# Nanobody substitutions at a strand surface of an NTR domain

An exposed isoleucine lay at the centre of the site, on a strand of an NTR domain-containing protein from *Adineta steineri*. Hydrophobic neighbours flanked it, with an arginine and an acidic loop nearby.

Target sequence, possibly one domain of the protein: MMYSLLLFTVLIGSTISCKCAMHPALNEDFQKTHTIFMGSVVSKSQSPTLIDAVEYTMKVEEAYKGTSVGAILIVRARVNGASCGIGDISVGDHWQMWLSEDGTTNSCTRSTSDINENRAELQQLANQ

Starting nanobody (VHH): QVQLQESGGGVVGPGGSLRLACAFSGRTENIIAFAWFRQTPGEERDFVAAILVNNGLESYGDFVEGRFTITRDNAKNTVNLQMNFLKPEDTADYYCAALAKNSAGGKYKYWGQGTQVTVSS

All structures were computer models, and effects on binding were predicted from them rather than measured. Numbering is sequential along each chain, not by an antibody scheme.

The central isoleucine, target I72, was contacted by nanobody A50, S59, L99 and Y108. Nanobody I32 met target I74, and framework residues F47 and D62 covered target V69 to A71. Each mutant was built on and compared with the reference, the best design up to that point, initially the starting nanobody.

## I32D/L52A

I32D/L52A was predicted to weaken binding greatly. I32 in CDR1 had rested against target I74, and L52 in CDR2 against target V42, but the mutant could not be placed reliably. Adding charge at one hydrophobic contact while trimming the other probably undermined the packing.

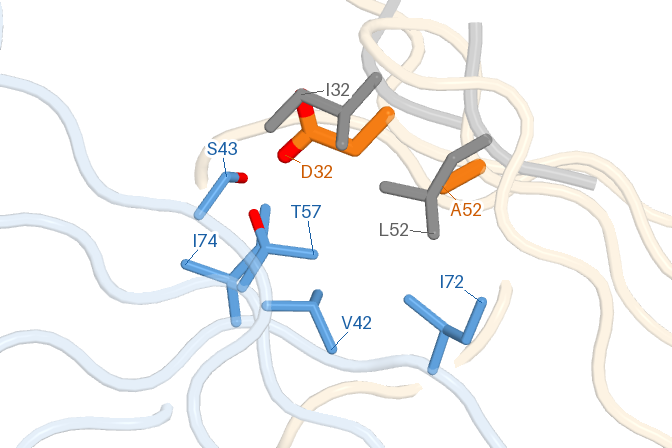
I32D/L52A near target V42 and I74, with old side chains in gray, new ones in orange and target residues in blue. Only one of the repeated predictions is pictured each time, with dashes for its possible hydrogen bonds; the description keeps to bonds found in a majority of the models.

## G106T/Y108D

A large predicted loss of binding followed G106T/Y108D in CDR3. G106 had only grazed the target, while Y108 had hydrogen-bonded to the backbone of target I72. No dependable complex emerged. Aspartate lacks tyrosine's reach, although threonine may also have contributed.

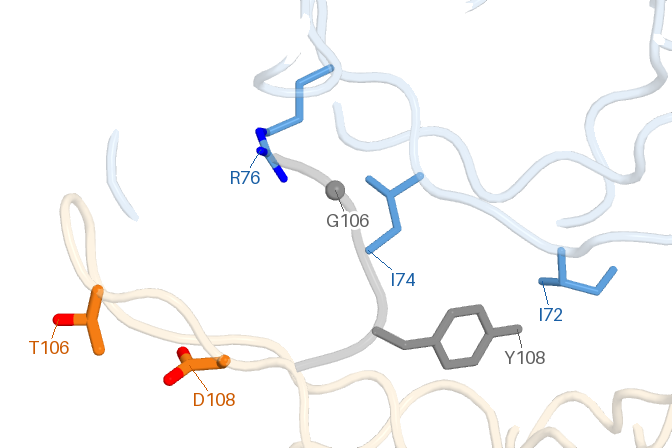
G106T/Y108D laid onto the reference pose, with target I72, I74 and R76.

## I32F

I32F alone was predicted to weaken binding sharply. Phenylalanine still lay against target I74, but the backbone of nanobody N102 lost its hydrogen bond to target E55. The larger ring may have disturbed the seating of CDR3.

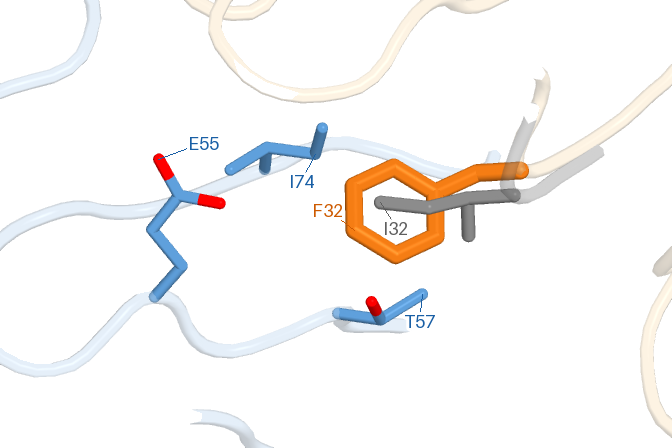
I32F with target E55, T57 and I74.

## L52R/S59G

The CDR2 mutant L52R/S59G was predicted to weaken binding severely, and its placement was uncertain. L52 had contacted target V42, while S59 had touched target K59 and I72 and hydrogen-bonded to the G70 backbone. Arginine brought charge to a nonpolar contact and glycine removed the hydroxyl, so either could have been responsible.

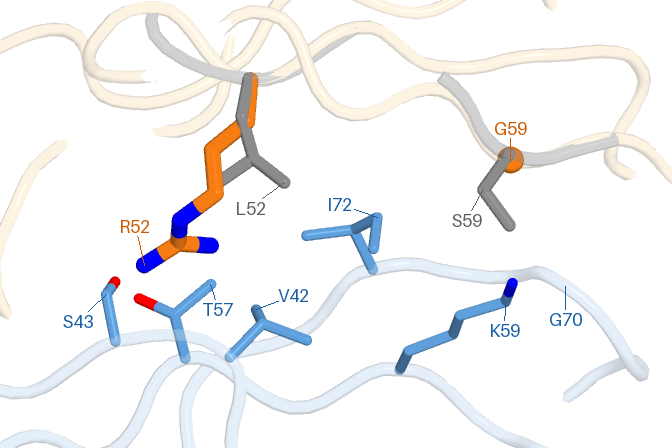
L52R/S59G laid onto the reference pose, with target V42, K59, G70 and I72.

## A104P/G106N

A104P/G106N was predicted to strengthen binding and became the reference. Both CDR3 positions had made only marginal contact. Now P104 met target D102 and N106 met target L73, although nanobody A50 and S59 lost contact with target I72, and nanobody L99 with target L73. Proline may have stiffened the loop while asparagine filled a gap, but their effects were not separated.

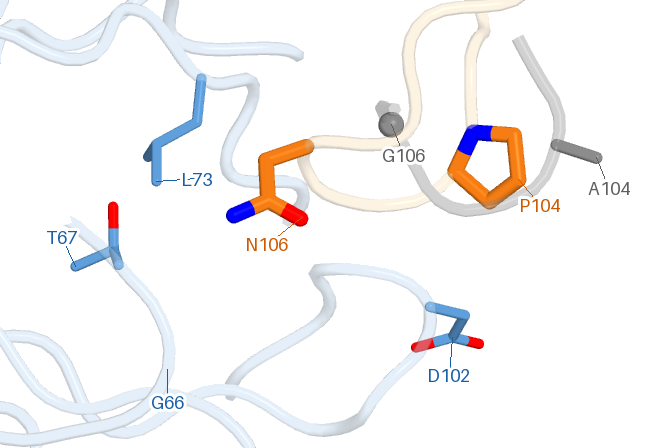
A104P/G106N with target L73 and D102, the old binder laid onto the new pose.

## A33L

Binding was predicted to strengthen with A33L, which was also carried forward. Alanine in CDR1 had scarcely reached target I72, whereas leucine packed against it, plausibly burying more nonpolar surface. Nanobody L52 shifted from target I72 to T57, S59 moved from target K59 back to I72, and nanobody L99 left I72. The G105 backbone gained a hydrogen bond to target R76.

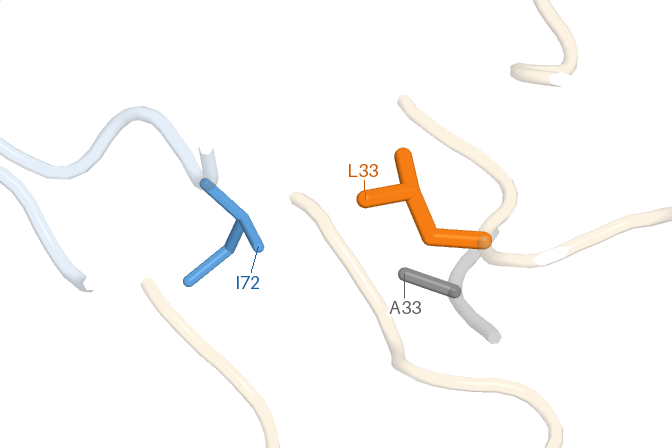
A33L beside target I72.

## K109Q

K109Q left predicted binding essentially unchanged and was not retained. Neither lysine nor glutamine at this CDR3 position touched the target consistently, so the charge apparently mattered little.

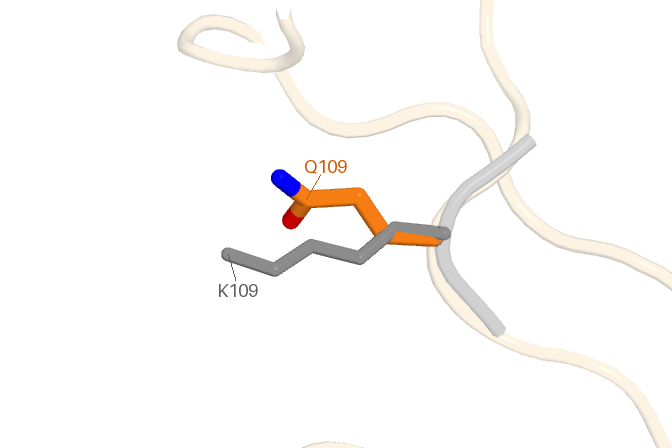
K109Q, with no target residue close enough to be drawn.

## L33V/N106G

L33V/N106G was predicted to weaken binding markedly. In the reference, N106 lay against target L73 and I74 and hydrogen-bonded to the I74 backbone. Glycine only brushed this strand, and the bond from nanobody G105 to target R76 also disappeared. V33 still contacted target I72, now joined by nanobody A50 and L52. Losing the asparagine was a plausible cause, though the shorter valine could have shared responsibility.

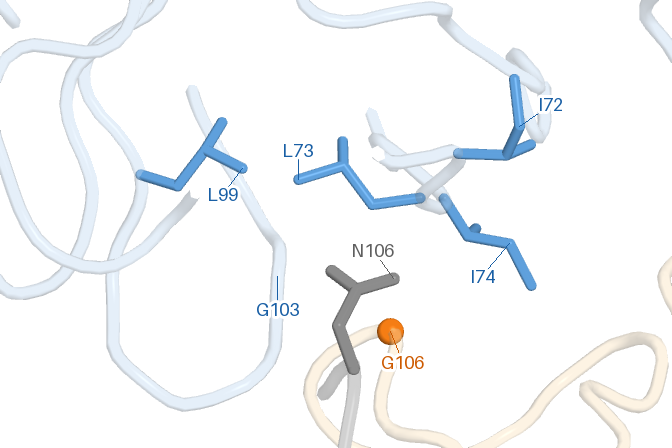
N106G with target I72, L73 and I74.

## L33I/L57Y

Predicted binding stayed about level with L33I/L57Y, and the reference was kept. I33 preserved the contact with target I72. In CDR2, Y57 met target V42 as leucine had and also reached I72, as did nanobody A50 and L52. The added contacts brought no evident benefit.

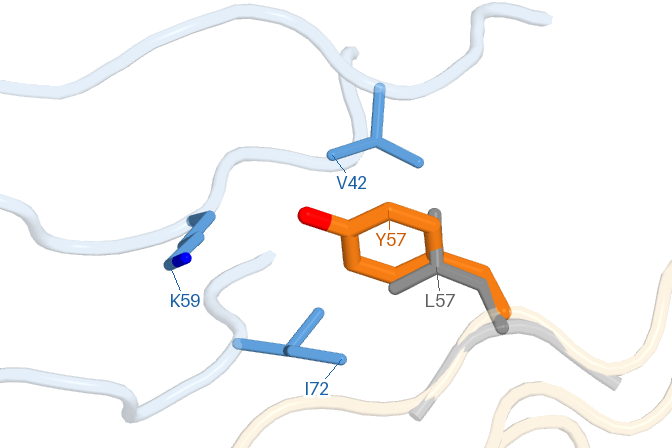
L57Y with target V42, K59 and I72.

## G105H

G105H was predicted to weaken binding. Histidine lay against target E101 and D102 and hydrogen-bonded to the E101 backbone, but the bond from the glycine backbone to target R76 was lost. The result suggested that this part of CDR3 sat better without a side chain.

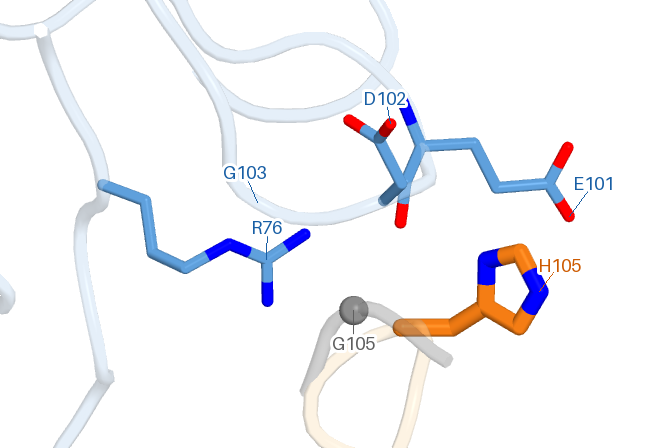
G105H with target R76, E101 and D102.

## L99Y/N106D

For L99Y/N106D, the prediction was much weaker binding. Y99 in CDR3 packed against target I74, which leucine had only skimmed. D106, however, lost the asparagine's packing and its bond to the I74 backbone, and nanobody S103 replaced G105 in bonding to target R76. Aspartate resembles asparagine in shape but is charged and lacks its side-chain hydrogen-bond donor. That may explain the loss, though tyrosine was not tested alone.

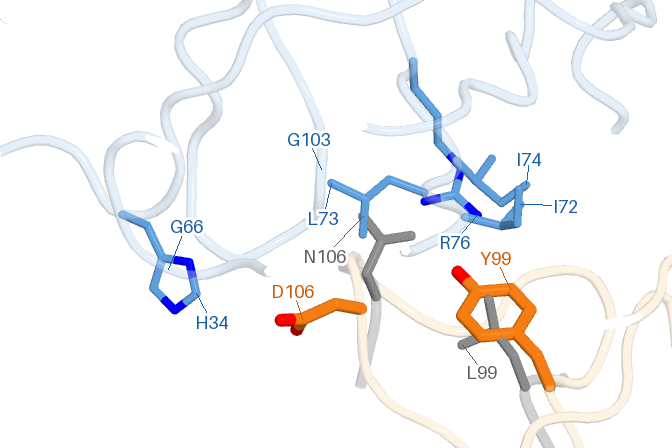
L99Y/N106D with target G66, L73, I74 and R76.

## L52S/G105E

L52S/G105E was predicted to weaken binding drastically and yielded no credible arrangement of the complex. L52 had packed against target T57, and G105 had bonded to target R76. Serine offered less nonpolar surface, and glutamate may have been crowded or repelled near target E101 and D102.

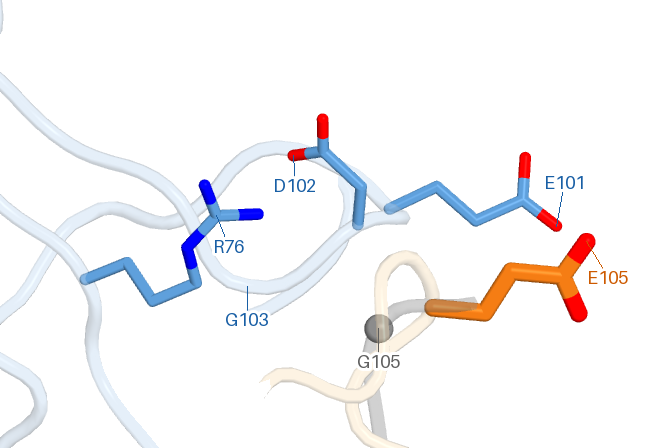
G105E with target R76, E101 and D102.

## K101E

The charge reversal K101E had little predicted effect on binding and was not adopted. This CDR3 lysine had only glancing contact with target R76, and glutamate made no lasting contact, so no salt bridge formed.

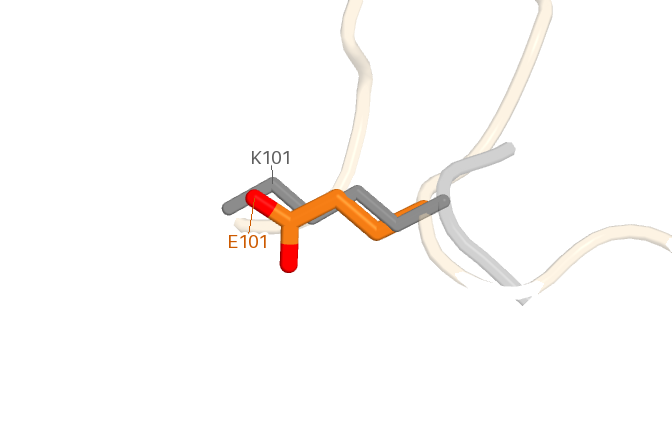
K101E, with no target residue near enough to be shown.

## L52Y

On its own, L52Y was predicted to weaken binding greatly. Leucine had fitted against target T57, whereas the tyrosine mutant could not be positioned with confidence. The rigid, larger ring probably did not fit the same space.

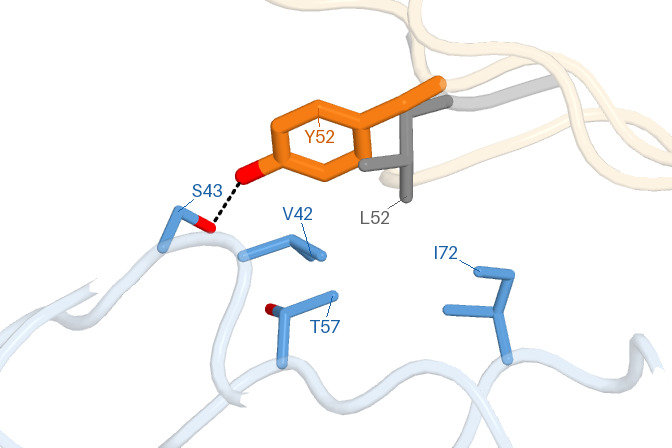
L52Y with target V42, T57 and I72.

## L33F/L52S

A steep fall in predicted binding accompanied L33F/L52S. F33 spread beyond target I72 to T57 and I74, but S52 lost steady contact with the target, and nanobody G105 no longer bonded to target R76. The ring's wider reach apparently could not replace the two leucines.

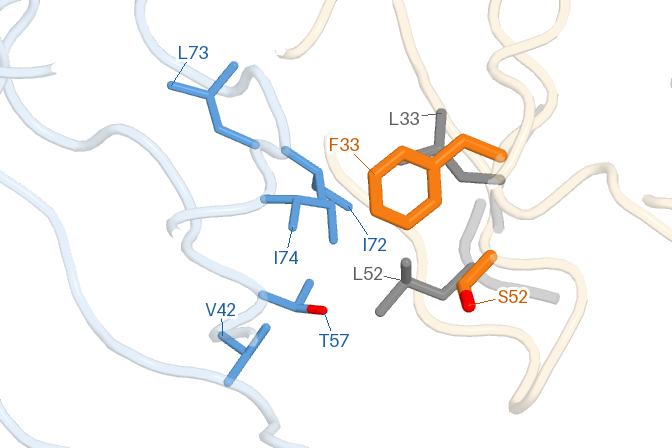
L33F/L52S with target V42, T57, I72 and I74.

## L33F/Y108L

L33F/Y108L was predicted to weaken binding, though less severely than L33F/L52S. F33 kept the contact with target I72. Y108 had only lightly touched I72 in the reference, and L108 made no persistent contact. Gains elsewhere, including nanobody L99 against target I74, left the decline poorly explained by the contacts.

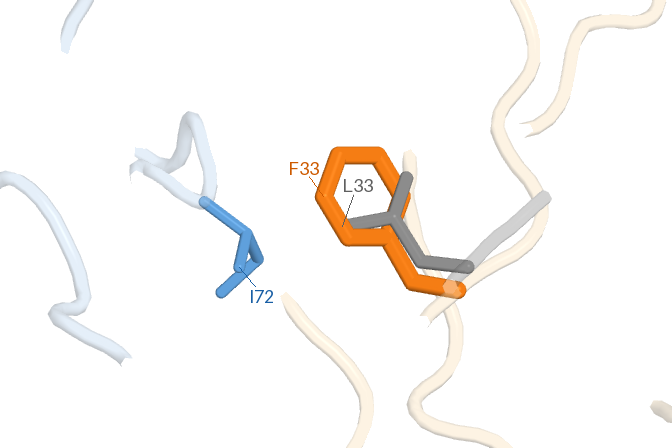
L33F beside target I72.

## What the predictions favored at this site

The best design was A33L/A104P/G106N. It had a confidently modelled interface and was predicted to bind much more strongly than the starting nanobody.

Final sequence: QVQLQESGGGVVGPGGSLRLACAFSGRTENIILFAWFRQTPGEERDFVAAILVNNGLESYGDFVEGRFTITRDNAKNTVNLQMNFLKPEDTADYYCAALAKNSPGNKYKYWGQGTQVTVSS

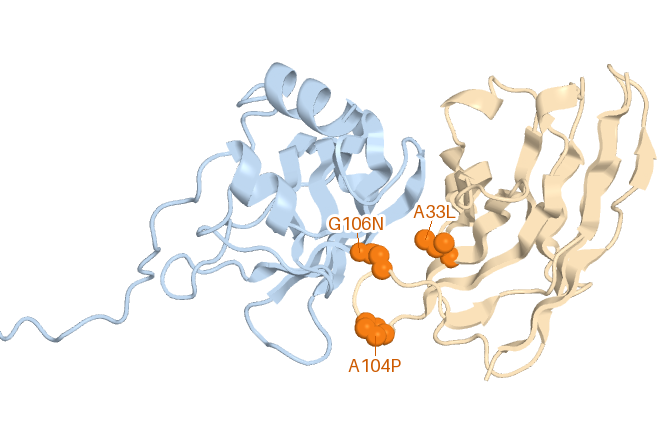
The final complex, with the target in pale blue, the nanobody in pale orange and side chains that differ from the start as orange spheres.

The predictions favored medium-sized aliphatic side chains over the target's strands: I32 against target I74, L33 against target I72 and L52 against target T57. Nanobody L57 covered target V42, and the I33/Y57 pair was tolerated. F47 and D62 lay over target V69 to A71 but were never varied.

Hydrogen bonds involving backbone atoms surrounded this core. The favored design used S59 to reach target G70, a neutral amide at 106 to reach target I74, and glycine at 105, beside P104, to reach target R76. Charge changes at nanobody positions 101 and 109 offered nothing.

The clearest features to avoid were aromatic rings at 32 or 52 and histidine at 105. Evidence from double mutants also argued, less directly, against small or charged residues at 52, aspartate at 32, glycine or aspartate at 106, and replacing S59 or Y108.